# Antibody Fv variants against a thiamine-binding protein domain

The target was a thiamine-binding protein domain-containing protein.

Target sequence: MIIAELTITPLGEGTSVSKFVKEAFKAIRATGLKIELTPMSTVVEASSIDDIFRAVKLGEEAMLKLGAKRIIIDIKIDHRLDKDATMESKKRAVMEE

Starting Fv, numbered sequentially along each chain: VH: QVQLQESGPGLVKPSETLSLTCTVSGFSVSSYDLHWVRQAPGKGLEWLGVINIDGKTDYNTPFTSRLTISVDTSKNQFSLKLSSVTAADTAVYYCAREDNLYFDHWGQGTLVTVSS VL: EIVLTQSPDFQSVTPKEKVTITCRASQSVDFALHWYQQKPDQSPKLLIKHASKLVSGIPSRFSGSGSGTDFTLTINSLEAEDAATYYCQQGFEDPVTFGQGTKLEIK

This is the structural model for those sequences.
Amino acid sequence: MIIAELTITPLGEGTSVSKFVKEAFKAIRATGLKIELTPMSTVVEASSIDDIFRAVKLGEEAMLKLGAKRIIIDIKIDHRLDKDATMESKKRAVMEE
Amino acid sequence: QVQLQESGPGLVKPSETLSLTCTVSGFSVSSYDLHWVRQAPGKGLEWLGVINIDGKTDYNTPFTSRLTISVDTSKNQFSLKLSSVTAADTAVYYCAREDNLYFDHWGQGTLVTVSS
Amino acid sequence: EIVLTQSPDFQSVTPKEKVTITCRASQSVDFALHWYQQKPDQSPKLLIKHASKLVSGIPSRFSGSGSGTDFTLTINSLEAEDAATYYCQQGFEDPVTFGQGTKLEIK
Repeated sequence: MIIAELTITPLGEGTSVSKFVKEAFKAIRATGLKIELTPMSTVVEASSIDDIFRAVKLGEEAMLKLGAKRIIIDIKIDHRLDKDATMESKKRAVMEE
Repeated sequence: QVQLQESGPGLVKPSETLSLTCTVSGFSVSSYDLHWVRQAPGKGLEWLGVINIDGKTDYNTPFTSRLTISVDTSKNQFSLKLSSVTAADTAVYYCAREDNLYFDHWGQGTLVTVSS
Repeated sequence: EIVLTQSPDFQSVTPKEKVTITCRASQSVDFALHWYQQKPDQSPKLLIKHASKLVSGIPSRFSGSGSGTDFTLTINSLEAEDAATYYCQQGFEDPVTFGQGTKLEIK
């Protein structure tokens, strides 16, 4: 299982940023992946890295449809191959240590 | 137990305003995107619009000039107003709650007849 | 606007048979395709979310598959209570749209 933290930010949109972010989040939800929104980012659980990039592509495309001219994308991927991890198991491990 | 229930007049005269209220329980109207969907007799489902958690609305194109969706958080209700109605607006009206781009709970529906 | 086209519009079927209903989207909706059952004089009831995820409490004879533009609802071993109209719905972009419906009748 893969856990990724995504941030897709339109530049130069001023007070319209929330509209772009909302539509990007809606597009990411269309994947059906398990998603958790945090104050700073969107966290996604996936079984493949291709699913992470598909989610990012959908989010960016939503912003492009709204007329975004410049987009910054931050992706942090935790691909743990030595054991399975979920968003819940990662949170539990922190809470119990 | 999540519940939604539509209420309002079942008969509206042509050219007047159709006004419906959806009363919800088991959740807060401020916590979900909330939708109106209608179904003309013997016809399919037609999406009317949504009011988002942040209070912004989006309306289906044919209704943009006639439709208003609003929320009253103190009463845990949201409302639909459709102005200048005609016989074509006769339908069962549903309120529905969105979760992850699908409608997980629906009201029972209320028939509104537009008749002179 | 994304148009959803269901097939067939109507089907009369014998109990215990397998039924397949299709929904085709005019452009990709990824996995944001959902299926509802509506019985006469009732509100729609969600069966399948995100193409293939069975909703809790829905009988396992219902299943969904597909992604992108082509989606299928399958009812294995149809029961009499499955007589209803079935709708697909996309949530990928506004306006939210529904298929025209598929009416199932039981012989």

All structures and binding outcomes here were computed, and none was measured.

## CDR-H3 and the VL loops

The first variant, VH N100S with VL D30E, was predicted to bind far more weakly than the start. VL Asp30 in CDR-L1 had formed a salt bridge with target Arg54 and rested against Leu58, while VH Asn100 in CDR-H3 had only grazed target Arg29. Glutamate keeps the charge but is longer, so it may have fitted poorly. However, the variant could not be placed reliably on the target, and either edit could have been responsible.

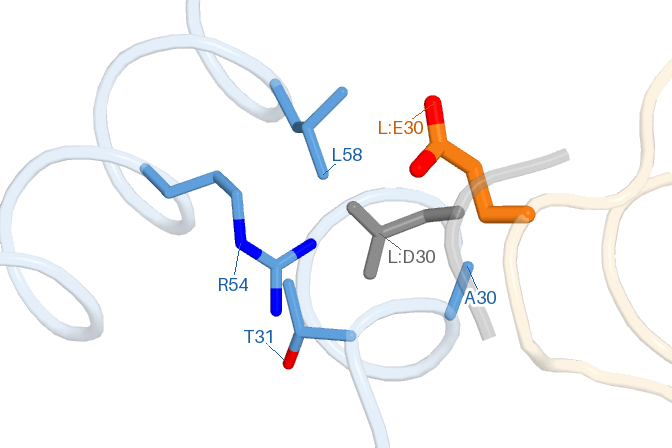
VL D30E near target Ala30, Arg54 and Leu58, with the old side chain in gray, the new one in orange and target residues in blue. These views use one predicted model apiece and draw its polar contacts as dashes; the text follows the consensus of the predictions, so the two can differ.

VH L101Q alone sharply reduced predicted binding. This CDR-H3 leucine had lain against Lys26, Arg29 and Ala30 on a target helix, and glutamine gave no dependable model of the complex. The alanine methyl and the aliphatic stems of lysine and arginine probably form a greasy patch that suits a polar amide poorly.

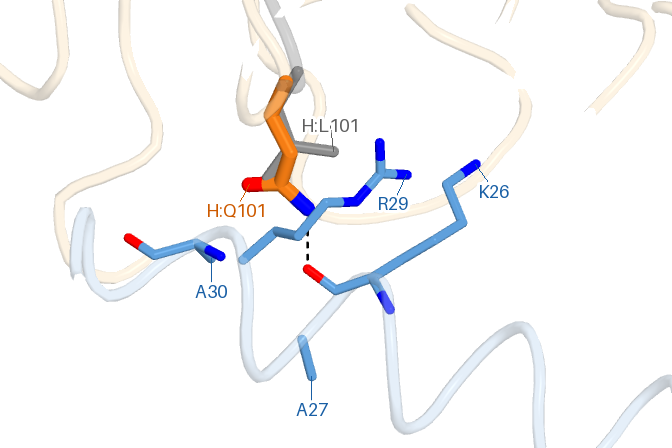
VH L101Q beside target Lys26, Arg29 and Ala30.

With VL F31Y/D94L, the modelled interface deteriorated severely. VL Phe31 had made a backbone hydrogen bond with target Ala30 and leaned on Arg54, and VL Asp94 in CDR-L3 had paired with target Lys26. The new contacts were too uncertain to read. Leucine cannot form that salt bridge, a plausible cause, although this variant did not separate the edits.

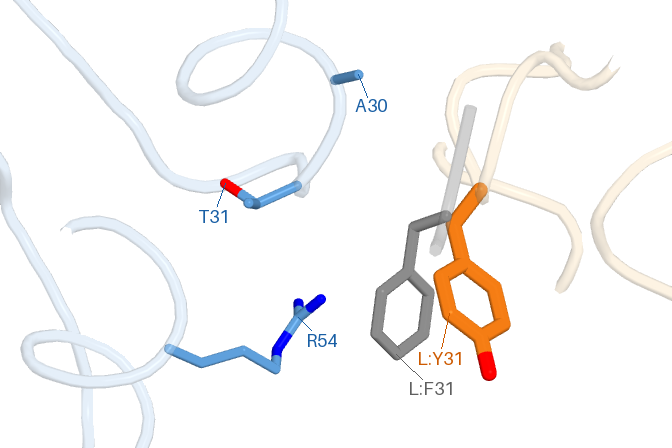
VL F31Y with target Ala30, Thr31 and Arg54.

Combining VH L101Y with VL A32M/H50W was predicted to be very harmful. Alongside VH Leu101 on the helix, VL Ala32 had sat against target Ala30, their backbones hydrogen bonded, and VL His50 in CDR-L2 had covered target Gly32. Each edit enlarged a side chain already touching the target, so crowding may explain why no credible binding mode emerged.

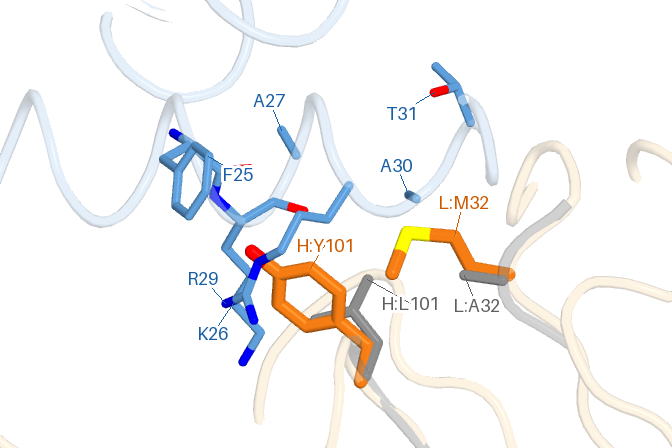
VH L101Y and VL A32M, overlaid on the starting pose near target Lys26, Arg29 and Ala30.

## CDR-H2 and CDR-L1

VH K56D with VL F31L improved predicted binding, and this variant became the current lead. VH Lys56 in CDR-H2 had brushed target Ser18 and Lys22, putting like charges near each other, whereas VH Asp56 formed a salt bridge with that lysine. VL Leu31 touched target Thr31 but lacked the phenylalanine's contacts with target Ala30 and Arg54. The charge reversal seems the likelier source of the gain, but it was not tested alone. Both edits were carried forward.

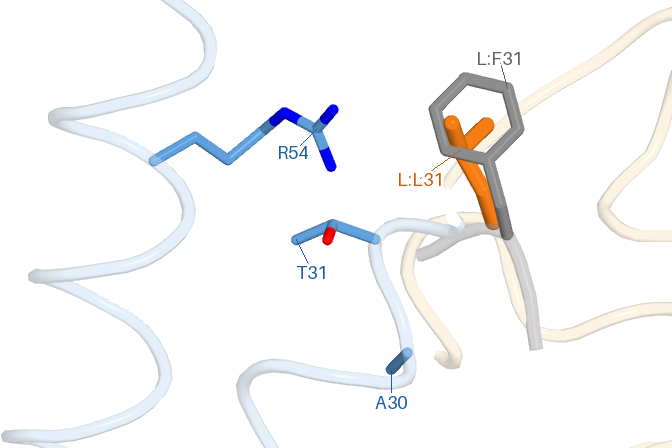
VL F31L next to target Ala30, Thr31 and Arg54.

## VH positions 100 and 101 and the surrounding loops

VH N100R was predicted to weaken binding greatly relative to the current lead. The asparagine had made only glancing contact with target Arg29 and Leu33, and the arginine variant had no well-defined placement. A long, positive side chain beside target Arg29 could have brought both repulsion and crowding.

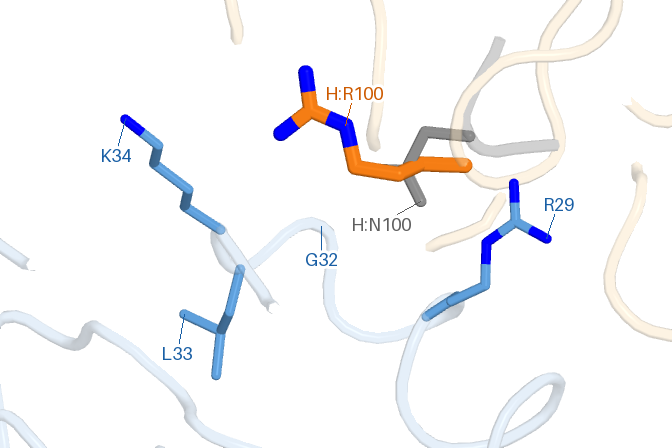
VH N100R near target Arg29, Gly32, Leu33 and Lys34.

Predicted binding fell steeply for VH L101W with VL L31D/G91H. In the current lead, VH Leu101 lay on the target helix, VL Leu31 met target Thr31, and VL Gly91 in CDR-L3 just reached target Lys26. Bulky rings may not have fitted beside the helix, or aspartate may have been costly to shield from water. Without a trustworthy model, these explanations could not be distinguished.

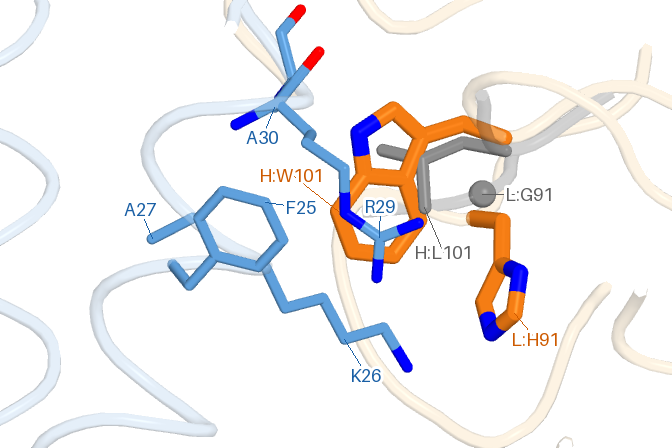
VH L101W and VL G91H, superimposed on the current lead's pose by target Lys26, Arg29 and Ala30.

The VH D56I/N100P/L101I variant was predicted to bind much more weakly, with its position on the target unresolved. It removed the VH Asp56 charge that had paired with target Lys22, put a backbone-restricting proline into CDR-H3, and altered the branching of the side chain lying on the helix. Amid those other changes, the result said little about isoleucine itself at VH position 101.

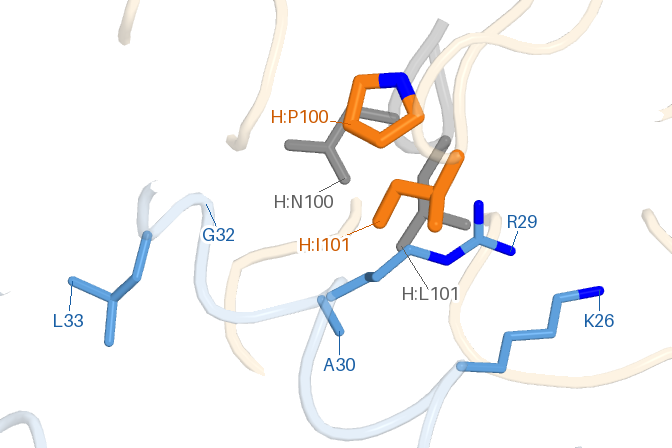
VH N100P/L101I with target Lys26, Arg29, Ala30 and Leu33.

VH N100E with VL F92I made the modelled interface deteriorate badly. VL Phe92 in CDR-L3 had spanned target Ala30 and Leu58, a nonpolar surface that isoleucine might cover less well. A glutamate near target Arg29 looks attractive on charge alone, but there was no reliable structure to show whether they paired.

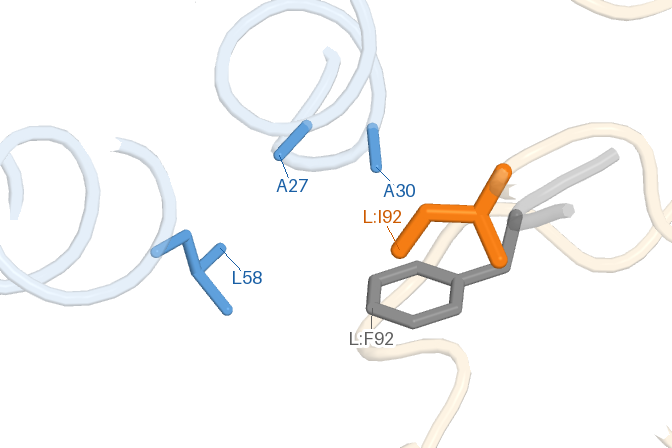
VL F92I beside target Ala27, Ala30 and Leu58.

Pairing VH N100H with VL D30F was predicted to be strongly harmful. Phenylalanine could not replace the salt bridge from VL Asp30 to target Arg54, and histidine added bulk where VH Asn100 had skimmed target Arg29 and Leu33. The lost charge pair is a reasonable suspect, though the complex was too uncertain to confirm it.

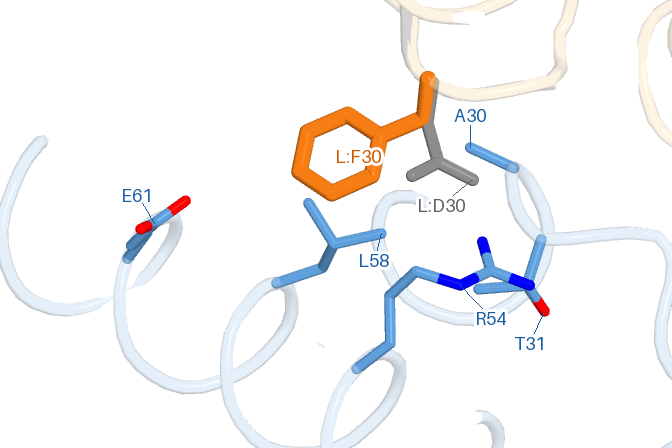
VL D30F, laid over the current lead's pose near target Arg54, Leu58 and Glu61.

For VH N100T with VL A32M, predicted binding was greatly reduced, and no convincing complex was found. VL Ala32 had been close enough to target Ala30 for their backbones to hydrogen bond, and methionine may have forced them apart. The threonine could also have contributed, since every variant that replaced VH Asn100 fared poorly.

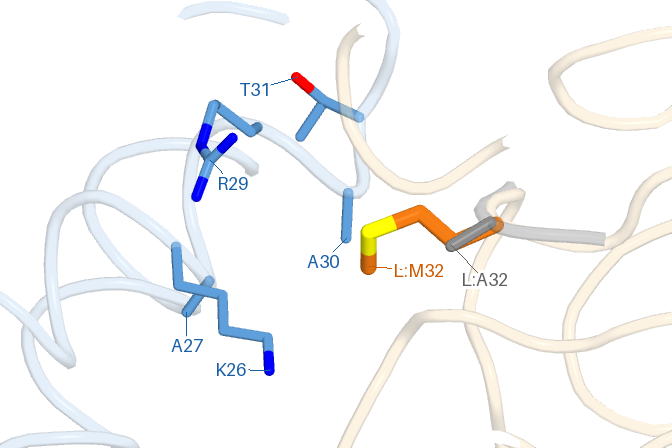
VL A32M, placed on the current lead's pose by target Arg29, Ala30 and Thr31.

## Around target Lys22 and Ala30

VH D54E was predicted to weaken binding, though less drastically. Both the original CDR-H2 aspartate and the glutamate formed a salt bridge with target Lys22, so the contacts did not explain the loss. The longer, more flexible side chain may have cost more to hold in place.

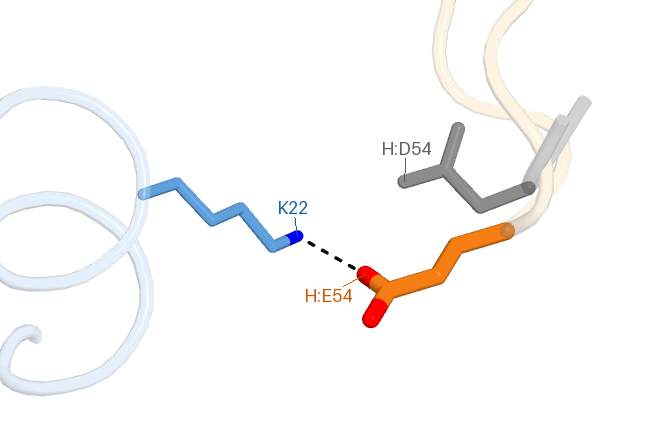
VH D54E and target Lys22.

VL G91A/F92W caused a large drop in predicted binding. VL Gly91 had scarcely met target Lys26, while VL Phe92 had rested on target Ala30 and Leu58. The variant's orientation was uncertain. Tryptophan may have been too large for that patch, although an effect of alanine on the loop could not be excluded.

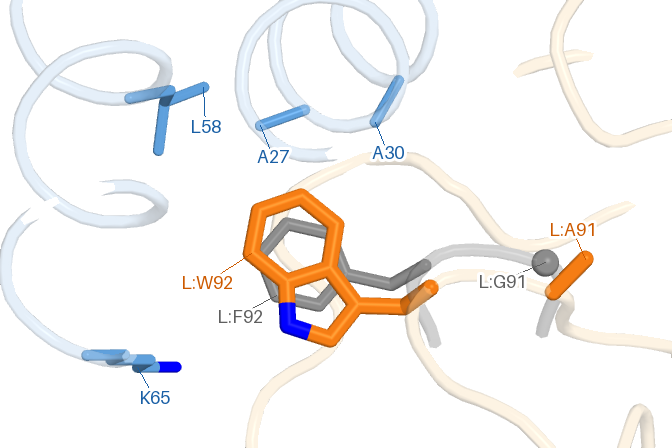
VL G91A/F92W near target Ala30, Leu58 and Lys65.

With VL L31Y alone, the Fv was predicted to bind more tightly and became the current lead. Where leucine had touched target Thr31, tyrosine lay against Arg54 and made a backbone hydrogen bond with Ala30, as the starting phenylalanine had. An aromatic ring against the arginine probably helps position the CDR-L1 backbone. This also pointed to D94L as the likelier problem in VL F31Y/D94L, although the backgrounds differed.

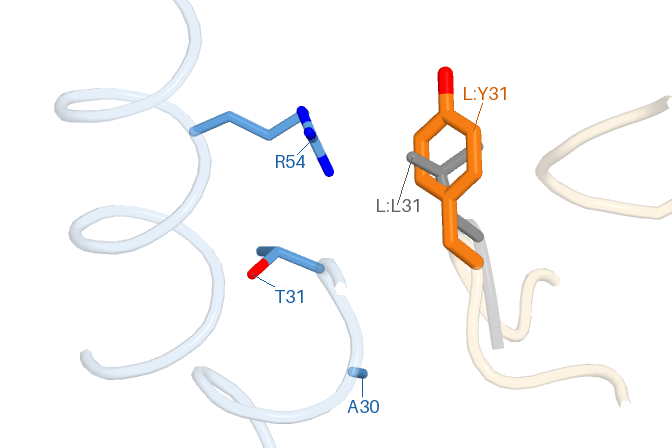
VL L31Y beside target Ala30, Thr31 and Arg54.

VH N52D with VL G91S/V96A improved the modelled interface, and all three edits were kept. VH Asn52 in CDR-H2 had only grazed target Lys22, whereas the aspartate formed a salt bridge with it. VL Ser91 touched target Lys26 as lightly as glycine had, and neither VL Val96 nor Ala96 made a persistent target contact. The new charge pair is the most visible explanation, but the VL edits may have helped indirectly.

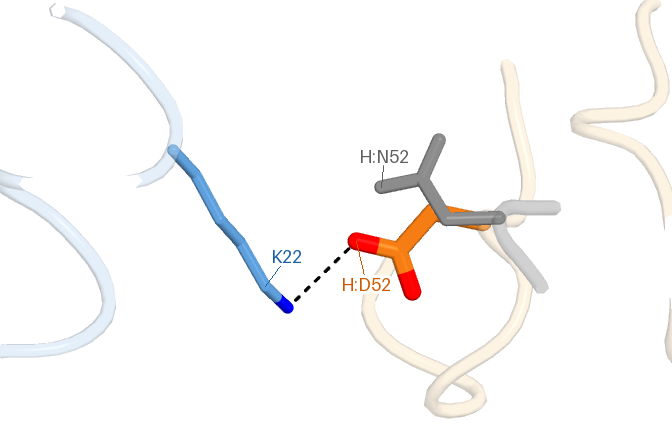
VH N52D and target Lys22.

## The whole interface

That last variant was the best overall and was predicted to bind far more tightly than the start. It differed from the start by VH N52D/K56D and VL F31Y/G91S/V96A.

Final Fv: VH: QVQLQESGPGLVKPSETLSLTCTVSGFSVSSYDLHWVRQAPGKGLEWLGVIDIDGDTDYNTPFTSRLTISVDTSKNQFSLKLSSVTAADTAVYYCAREDNLYFDHWGQGTLVTVSS VL: EIVLTQSPDFQSVTPKEKVTITCRASQSVDYALHWYQQKPDQSPKLLIKHASKLVSGIPSRFSGSGSGTDFTLTINSLEAEDAATYYCQQSFEDPATFGQGTKLEIK

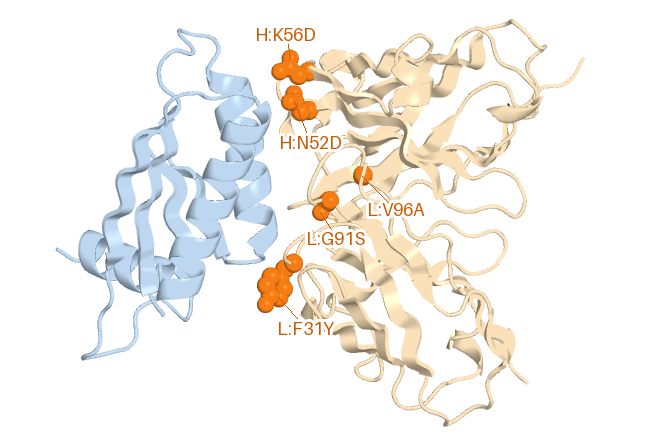
The final complex, with the target in pale blue, the Fv in pale orange and side chains that differ from the start as orange spheres.

The predictions favored a snug, largely nonpolar center around target Ala30: leucine at VH 101, phenylalanine at VL 92, a small alanine at VL 32 and an aromatic ring at VL 31. Nearby, VL His50 and Lys53 met the target loop at Gly32.

Around that center, they favored acidic side chains facing the target's basic ones. VH Asp52, Asp54 and Asp56 gathered at target Lys22, with aspartate preferred over glutamate at VH 54. VL Asp30 paired with target Arg54, and VL Asp94 with target Lys26. VH Glu98 and VL Glu93 paired with target Arg29 and Lys65 respectively, though neither was varied.

The clearest things to avoid were glutamine at VH 101 and arginine at VH 100, where asparagine remained the safest choice despite its faint contacts. Variants that added substantial bulk at the center, other than the ring at VL 31, or removed a paired acid were also predicted to bind much more weakly, although that evidence came from combined edits.